Mutations at the interface between a nanobody and a bacterial Arm DNA-binding domain

The target is an Arm DNA-binding domain-containing protein from Flavobacterium, and the binder is a nanobody. Residues in both are numbered sequentially along the chains shown.

Target sequence: MKRKVSILFYAKRAKANVNGLVPIYTRITINGKRIELSSNRFVEISKWSTEAGKMKGNSEEARSINNHLDMLRIQIIDMQMELGLT

Starting binder, the first template: QVQLQESGGGLVQAGGSLRLSCAGSGRLSSSYLVAWFRQAPGKEREFVSSIRMDDGRTVYRDSVKGRFTIARDNAANAVYLQMNSLKPEDTAVYYCAAVDRRSGLVYWGQGTQVTVSS

Predicted structure:
Amino acid sequence: MKRKVSILFYAKRAKANVNGLVPIYTRITINGKRIELSSNRFVEISKWSTEAGKMKGNSEEARSINNHLDMLRIQIIDMQMELGLT
Amino acid sequence: QVQLQESGGGLVQAGGSLRLSCAGSGRLSSSYLVAWFRQAPGKEREFVSSIRMDDGRTVYRDSVKGRFTIARDNAANAVYLQMNSLKPEDTAVYYCAAVDRRSGLVYWGQGTQVTVSS
Repeated sequence: MKRKVSILFYAKRAKANVNGLVPIYTRITINGKRIELSSNRFVEISKWSTEAGKMKGNSEEARSINNHLDMLRIQIIDMQMELGLT
Repeated sequence: QVQLQESGGGLVQAGGSLRLSCAGSGRLSSSYLVAWFRQAPGKEREFVSSIRMDDGRTVYRDSVKGRFTIARDNAANAVYLQMNSLKPEDTAVYYCAAVDRRSGLVYWGQGTQVTVSS
């Protein structure tokens, strides 16, 4: 039976800093158990797409943030394969 | 829900080439990040390469850069891993994984064996 895993990123508006930037948080769900971690990135809320799971646009900032999020996805998948698929 | 099936593995001499395919039963839309992992006997699984389906951005583990190429084929609903200049240390079961960046859901294939003889 395969584990049910999801990896979502969202902007946590309640933790916006003084400059109006919002931290991007990671929600990992494995068989119904949730873990939430900071992605260590911030985004202007108007530029974040929760539906697409990424920063909008093709600016250097957007590419940097979205590449970082993809790196986190790969790392989480790799860790889950080590722990859950064996 | 998406089911992934790897194919294209086999036995090849060192220096040879193989092309792996990861085909989806459901559409691997632009929201997906698709990755190849491999596991050799007695070793931990390791990341090999990934492709972002919306813009085609790729990532490679350092040891395969210049030898392996990951590519998407939207018409075939598949992702390929072209493996050139194969070495015995590339011998492993190769797994395809996909994550839908919108829903966050992660899917795995069953793996395909690659054996590189000297």

All structures and binding effects described here are computed predictions, not experimental findings.

The first mutant is p.Arg101Lys, in CDR3 of the binder. In the template, Arg101 lies against Arg73 on a helix of the target. The mutation is predicted to leave the binder's hold on the target much looser than the template's. The model finds no reliable placement for this mutant, so its contacts cannot be compared. Lysine keeps the positive charge, which suggests that charge alone does not account for the role of arginine here.

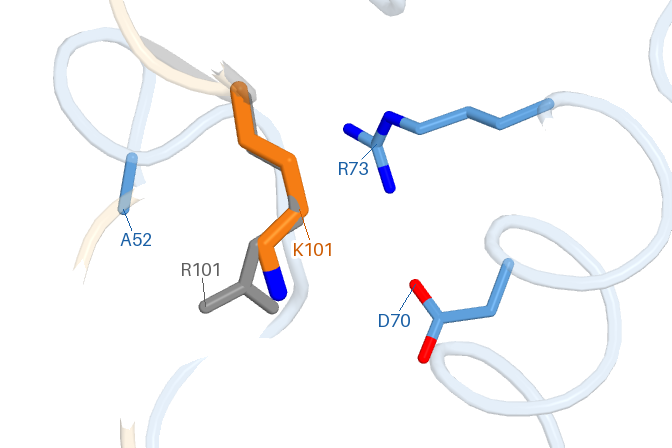
p.Arg101Lys in close-up, with the old side chain in gray, the new one in orange and the target's Ala52, Asp70 and Arg73 in blue. The close-ups each come from a single predicted structure, whose polar contacts are dashed; the description keeps to bonds found in a majority of the models.

The next mutant, p.Leu105Tyr, changes another CDR3 residue. Leu105 comes only marginally close to Val5 and Ser6, on a strand of the target. Binding to the target under p.Leu105Tyr is predicted to be severely impaired. Again no dependable arrangement emerges. The likely reason is size: tyrosine is much bulkier than leucine, and the space near this strand may not admit it.

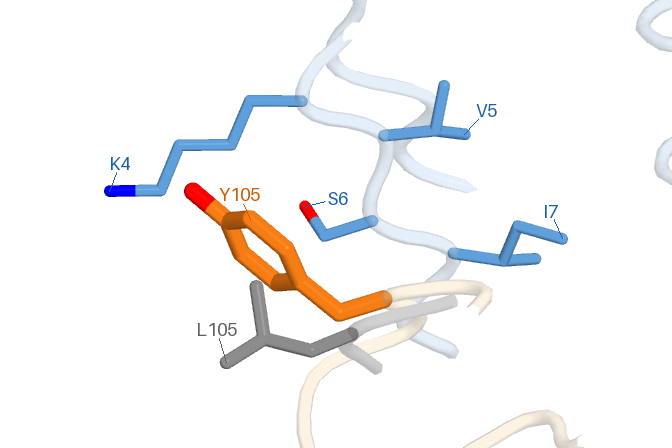
p.Leu105Tyr laid onto the template's pose, near the target's Lys4, Val5, Ser6 and Ile7.

In p.Arg102Leu, the mutation removes a charged CDR3 side chain. Arg102 of the template forms a salt bridge with Glu51, on a helix of the target. Following this mutation, the binder is expected to bind the target much less tightly. The mutant has no trustworthy pose from which to read new contacts, but leucine is uncharged and cannot replace the salt bridge, which probably contributes to the loss.

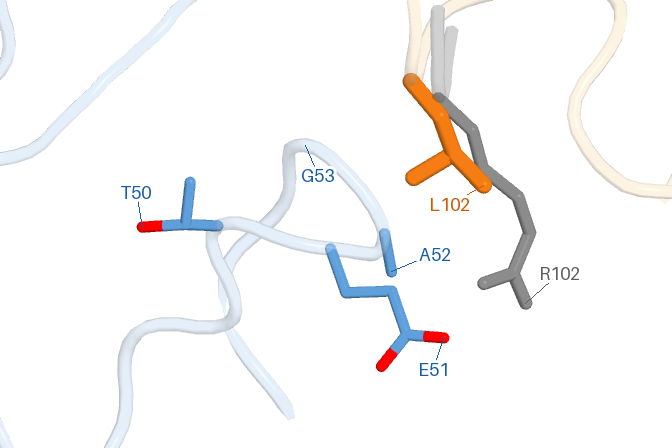
p.Arg102Leu laid onto the template's pose, near the target's Thr50, Glu51, Ala52 and Gly53.

The mutation p.Gly104Tyr puts a large aromatic side chain where the template has none. Gly104, in CDR3, pairs with Ile7 on the target strand through a hydrogen bond between the two backbones. The mutation is predicted to leave the binder's hold on the target much looser than before. The model cannot settle on a position for the mutant. A plausible reading is that the added bulk prevents the close approach of the two backbones.

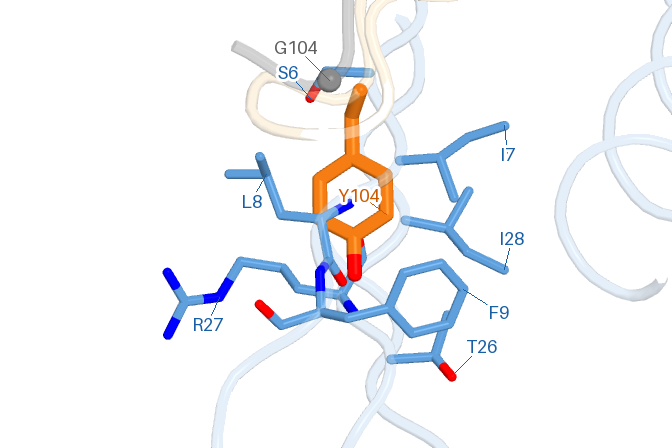
p.Gly104Tyr laid onto the template's pose, near the target's Ser6, Ile7, Leu8, Phe9, Thr26, Arg27 and Ile28.

The mutant p.Leu105Phe returns to the CDR3 residue that sits at the edge of Val5 and Ser6. Phenylalanine is aromatic like tyrosine but lacks its hydroxyl group. Binding to the target under this mutation is predicted to be severely impaired. Here too the pose is unreliable. Since both aromatic residues fare badly, their shared bulk is a likelier cause than the hydroxyl group.

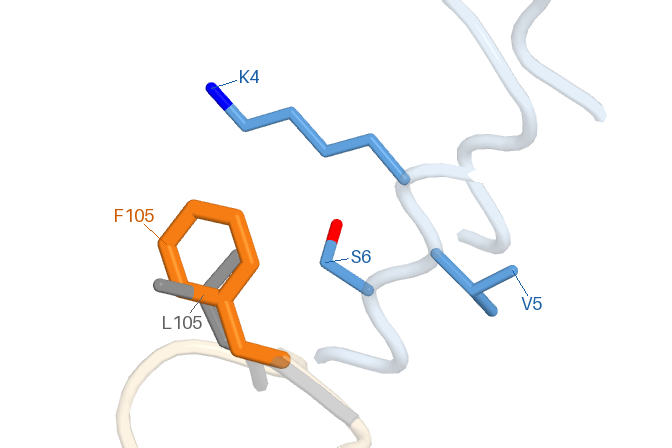
p.Leu105Phe laid onto the template's pose, near the target's Lys4, Val5 and Ser6.

The mutation p.Arg57Phe lies in CDR2. Arg57 of the template both hydrogen-bonds to Asn67, on a target helix, and packs against it. Following this mutation, the binder is predicted to bind the target much more tightly, and the mutant becomes the new template. Phe57 gives up the hydrogen bond but still packs against Asn67. The aromatic face may suit this contact better than a charged side chain that must shed water to make it.

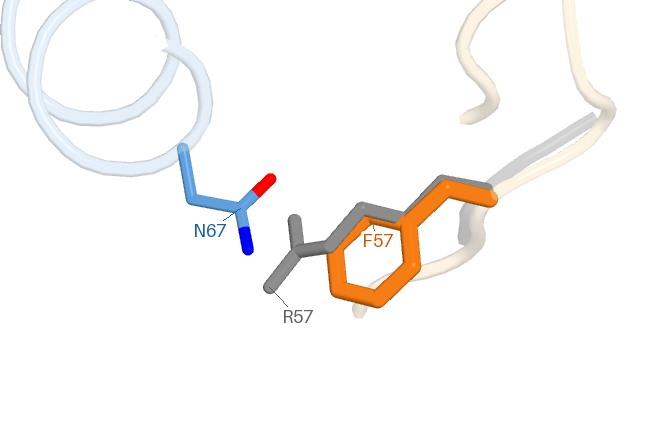
p.Arg57Phe in close-up, with the target's Asn67.

With Phe57 in place, p.Arg101Gln revisits CDR3. In this template Arg101 forms a salt bridge with the target's Asp70 and packs against Arg73, although its charge also lies near the like charge of Arg73. The mutation is predicted to leave the hold of the binder on the target much looser. Gln101 hydrogen-bonds to Asp70 and still packs against Arg73, but elsewhere Val99 loses its packing on Arg73, and Trp108 loses Val5 and Gln80. A neutral side chain probably offers Asp70 a weaker partner than arginine does.

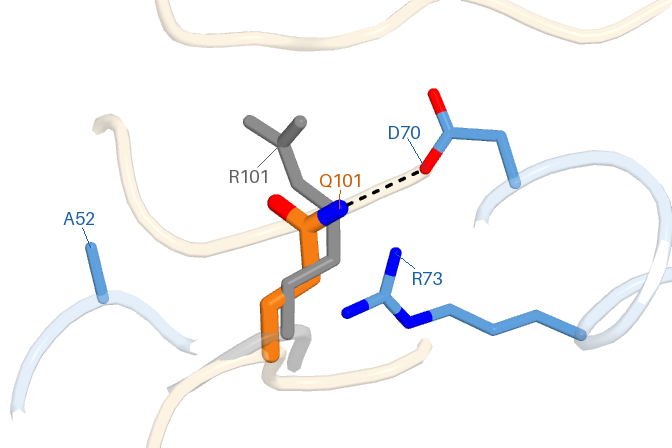
p.Arg101Gln in close-up, with the target's Ala52, Asp70 and Arg73.

The mutant p.Arg101Tyr alters the same residue, with the same salt bridge to Asp70 and packing on Arg73 at stake. Binding to the target under this mutation is predicted to be impaired. Tyr101 also hydrogen-bonds to Asp70 and packs against Arg73, while Leu33 loses contact with Ile74, Val99 with Arg73 and Trp108 with Val5. As with glutamine, the loss of the positive charge facing Asp70 is a likely contributor.

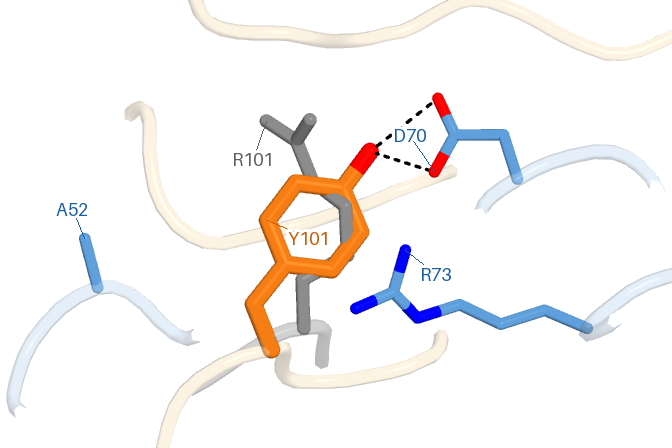
p.Arg101Tyr in close-up, with the target's Ala52, Asp70 and Arg73.

The mutation p.Leu33Arg moves to CDR1. Leu33 packs against Asp70, Arg73 and Ile74, all on a helix of the target. Following this mutation, the binder is expected to bind the target much less tightly. The model gives no firm pose for the mutant. Arginine would bring a positive charge close to Arg73 and replace an apolar side chain beside Ile74, and either change could be unfavorable.

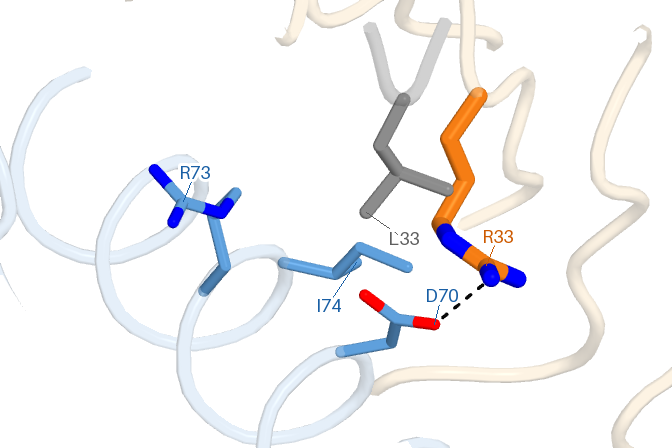
p.Leu33Arg in close-up, with the target's Asp70, Arg73 and Ile74.

In p.Ala97Pro, the mutation falls at the start of CDR3. Ala97 makes only slight contact with Ile77, on the target helix. The mutation is predicted to leave the binder's hold on the target tighter than the template's, and this mutant, which also carries Phe57, becomes the template. Pro97 packs against both Ile77 and Met81. Trp108 gains a backbone hydrogen bond to Lys2 and packing on it, though it loses Met81; two pairs of like charges, Glu44 with Glu82 and Arg101 with Arg73, also move apart. The larger apolar side chain probably fills space that alanine leaves open.

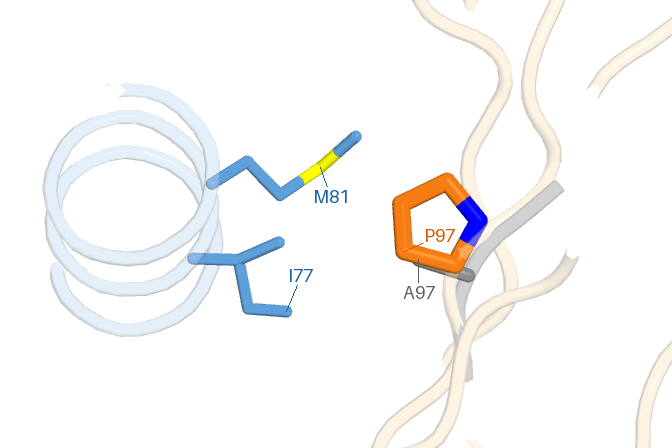
p.Ala97Pro in close-up, with the target's Ile77 and Met81.

The mutant p.Phe57Lys restores a positive charge in CDR2, where Phe57 packs against Asn67. Binding to the target under this mutation is predicted to be impaired. Lys57 still packs against Asn67, and Trp108 gains Ile77 and Met81 but loses Val5; Phe37 loses Ile74, and Pro97 loses Met81. Lysine lacks the flat aromatic surface of phenylalanine, which may make its contact with Asn67 less favorable.

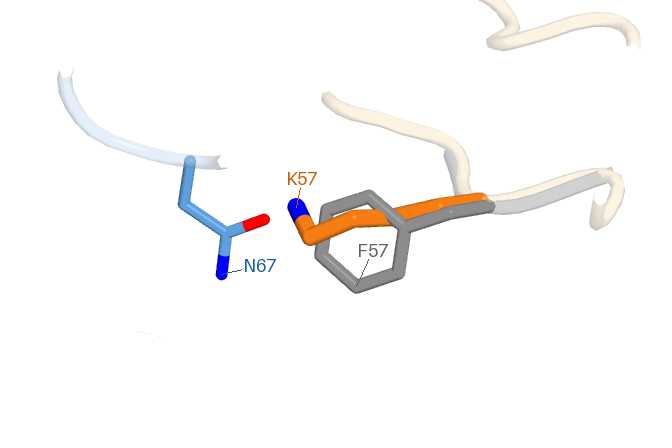
p.Phe57Lys in close-up, with the target's Asn67.

The mutation p.Arg102Lys tests the salt bridge to Glu51 with a side chain of the same charge. Following it, the binder is predicted to bind the target much less tightly. Lys102 only skirts Leu8, Glu51 and Ala52, and no salt bridge forms. Trp108 loses its contacts with Lys2 and Val5, and Glu44 returns to the neighborhood of Glu82, a like charge. A positive charge appears insufficient here unless the side chain actually engages Glu51.

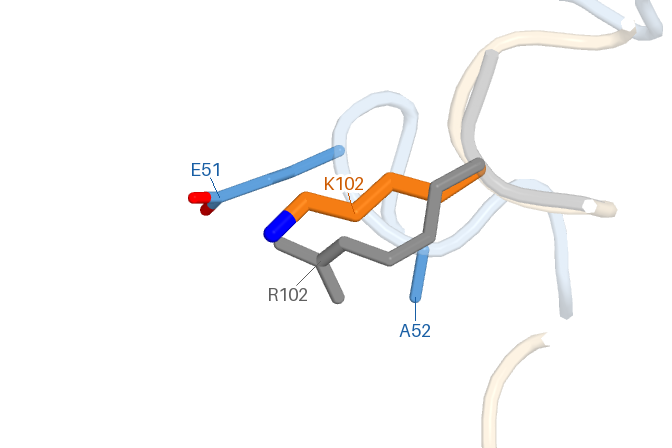
p.Arg102Lys in close-up, with the target's Glu51 and Ala52.

In p.Val99Phe, a larger apolar residue replaces one in CDR3 that packs against Arg73 and Ile77. The mutation is predicted to leave the hold of the binder on the target much looser. Phe99 keeps both contacts and adds Ile7, and Trp108 gains Ile77. However, Arg45 loses its salt bridge with Asp78, Tyr95 loses Met81, Pro97 loses Ile77, and Arg101 comes near the like charges of Lys54 and Arg73. The extra bulk probably displaces its neighbors at a cost greater than its own gain.

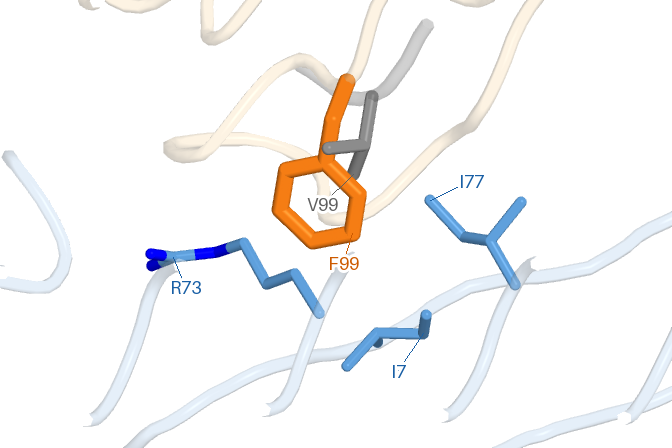
p.Val99Phe in close-up, with the target's Ile7, Arg73 and Ile77.

The mutation p.Val106Thr exchanges an apolar CDR3 side chain for a polar one of similar size. Val106 pairs with Val5 through their backbones and packs against Val5, Ile7 and Ile77. Binding to the target under this mutation is predicted to be severely impaired. The backbone pairing survives, and the threonine side chain adds hydrogen bonds to the backbone of Val5 and to Gln80. It packs against Ile7 and Gln80 but no longer against Val5 or Ile77. Also lost are the Arg102 salt bridge with Glu51, the packing of Pro97 on Met81 and the Trp108 backbone hydrogen bond to Lys2. A polar group seems a poor match for this largely apolar patch.

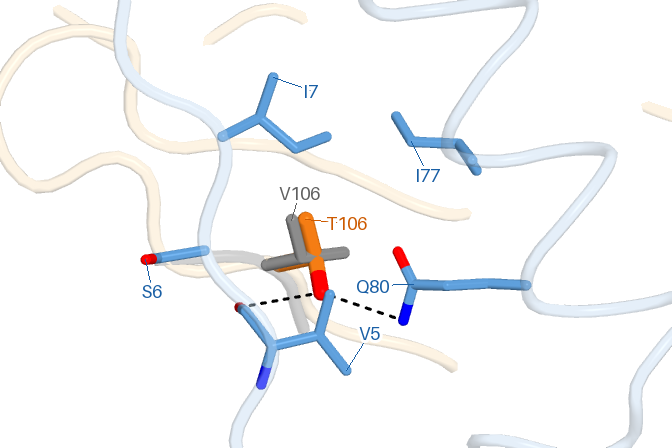
p.Val106Thr in close-up, with the target's Val5, Ser6, Ile7, Ile77 and Gln80.

The mutant p.Gly104Phe places another aromatic side chain at the glycine whose backbone pairs with Ile7. Following this mutation, the binder is expected to bind the target much less tightly. No settled pose is available. As with tyrosine at this position, bulk beside the paired strand is the probable obstacle.

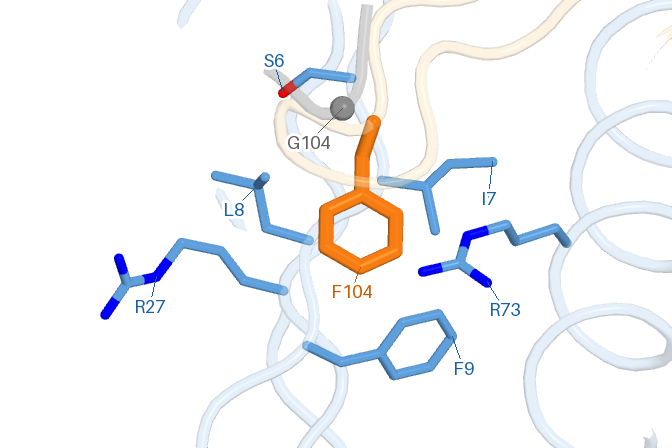
p.Gly104Phe laid onto the template's pose, near the target's Ser6, Ile7, Leu8, Phe9, Arg27 and Arg73.

The mutation p.Arg101Glu reverses a charge in CDR3. In the current template, Arg101 packs against Arg73 without a salt bridge to Asp70. The mutation is predicted to leave the binder's hold on the target much looser. Glu101 forms salt bridges with Lys54 and Arg73 and keeps its packing on Arg73, but it also sits near Asp70, a like charge. Trp108 gains Met81 and loses Lys2 and Val5. Repulsion from Asp70 may offset the new salt bridges, though the contacts do not fully explain so large a loss.

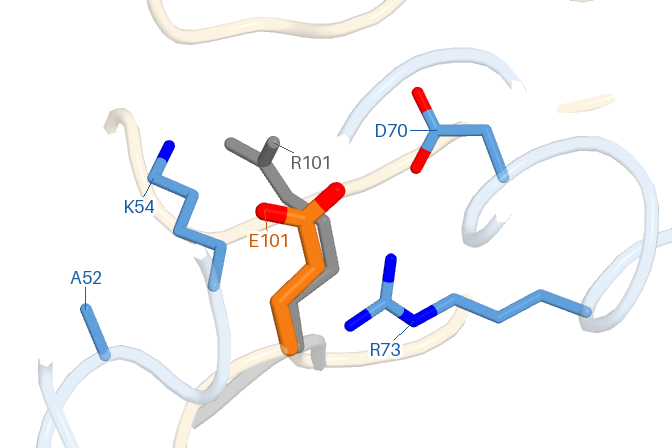
p.Arg101Glu in close-up, with the target's Ala52, Lys54, Asp70 and Arg73.

In p.Leu105Gln, a polar side chain of moderate size replaces the leucine at the margin of Val5 and Ser6. Binding to the target under this mutation is predicted to be severely impaired. The binder takes up a different pose, in which Gln105 has no lasting contact with the target. Leucine's apolar character may matter here, but the contacts do not show why the whole pose shifts.

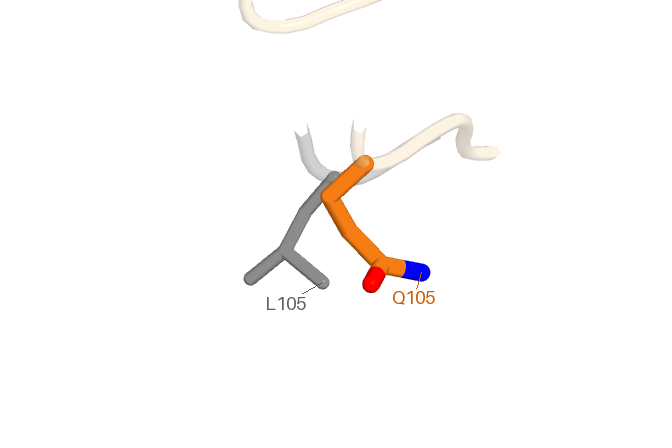
p.Leu105Gln, with the old binder laid onto the new pose and no target residue close enough to be drawn.

The mutant p.Val106Met keeps the side chain apolar but makes it longer. Val106 again contributes its backbone pairing with Val5 and its packing on Val5, Ile7 and Ile77. Following this mutation, the binder is predicted to bind the target less tightly. Met106 packs against Ser6, Ile7, Ile76, Ile77 and Gln80, yet the backbone pairing is gone. Trp108 also loses its backbone hydrogen bond to Lys2 and its packing on Val5. The longer side chain probably fits only by disturbing the alignment with the strand.

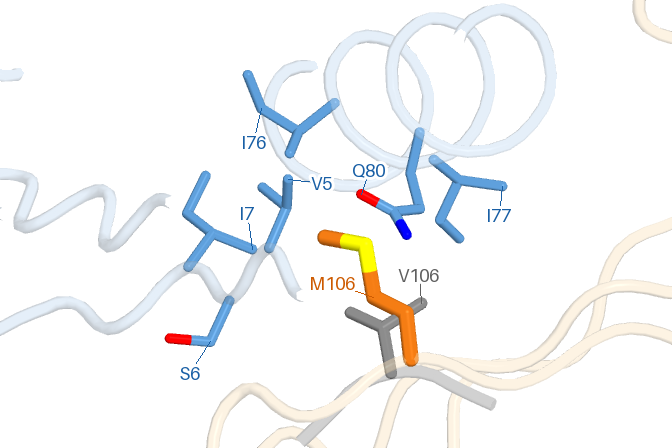
p.Val106Met in close-up, with the target's Val5, Ser6, Ile7, Ile76, Ile77 and Gln80.

The mutation p.Ser103Arg enlarges a small CDR3 residue that lies just within reach of Ser6 and Leu8. It is predicted to leave the hold of the binder on the target much looser than the template's. Arg103 makes no more of these two residues than serine does. Meanwhile Arg102 loses its salt bridge with Glu51, Pro97 loses Met81, and Trp108 gives up its backbone hydrogen bond to Lys2 while gaining Met81. A large charged side chain next to Arg102 probably disturbs that residue's position.

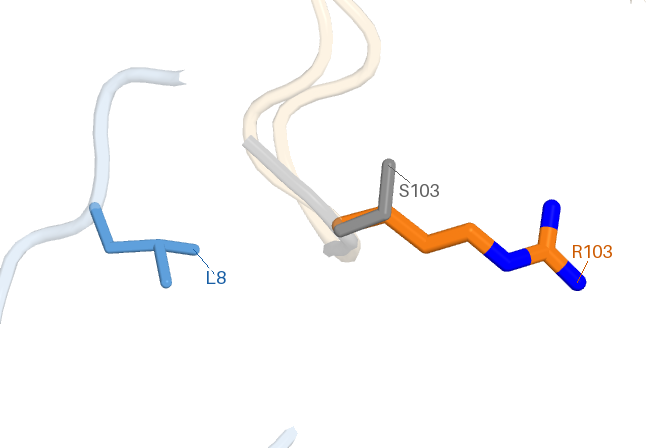
p.Ser103Arg in close-up, with the target's Leu8.

The best design is therefore the template carrying p.Arg57Phe + p.Ala97Pro. It is predicted to bind the target much more tightly than the starting binder, and each of its two mutations improves the prediction when added in turn.

Final binder: QVQLQESGGGLVQAGGSLRLSCAGSGRLSSSYLVAWFRQAPGKEREFVSSIRMDDGFTVYRDSVKGRFTIARDNAANAVYLQMNSLKPEDTAVYYCPAVDRRSGLVYWGQGTQVTVSS

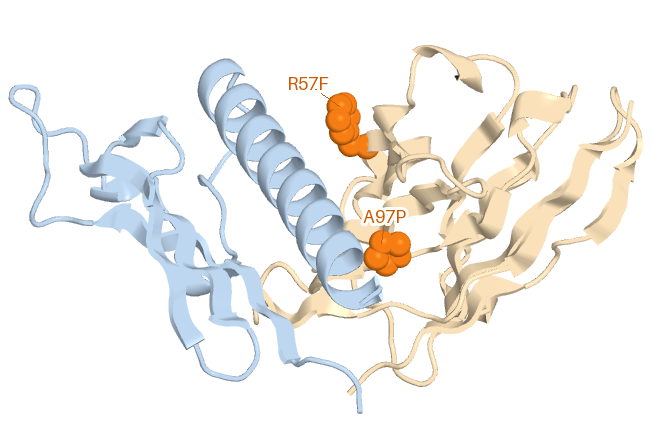
The whole final complex, with the target in pale blue, the binder in pale orange and the side chains that differ from the start shown as orange spheres.

Taken together, the predictions favor a binder that meets this target in three ways. Along the target strand, Gly104 and Val106 pair with the backbones of Ile7 and Val5. Position 104 favors glycine over the two large aromatics tried, and position 106 favors valine, since both a polar residue of similar size and a longer apolar one weaken the prediction. Leucine is preferred at 105 over tyrosine, phenylalanine and glutamine, even though its own contacts are slight.

Against the helix bearing Asn67, Asp70, Arg73, Ile74, Ile77 and Met81, the predictions favor apolar side chains of fitting size: leucine at 33 rather than arginine, phenylalanine at 57 rather than arginine or lysine, proline at 97 rather than alanine, and valine at 99 rather than phenylalanine. More contacts at one residue do not guarantee a better design, as the phenylalanine at 99 shows.

Charge matters most where it is precisely placed. Arginine is favored at 102, where it forms a salt bridge with Glu51 that neither leucine nor lysine reproduces. It is also favored at 101, over lysine, glutamine, tyrosine and glutamate, although its contacts there vary between templates and do not fully explain the preference. Between these residues and the strand, serine at 103 is better left small. The changes to avoid are therefore bulk beside the paired strand, polar or charged groups in the apolar patches, and the assumption that lysine can stand in for arginine. Arg45, Arg52 and Asp54 also form salt bridges in the final model, with Asp78 and Glu82, with Asp70, and with Lys54 respectively, but no mutation tests them directly.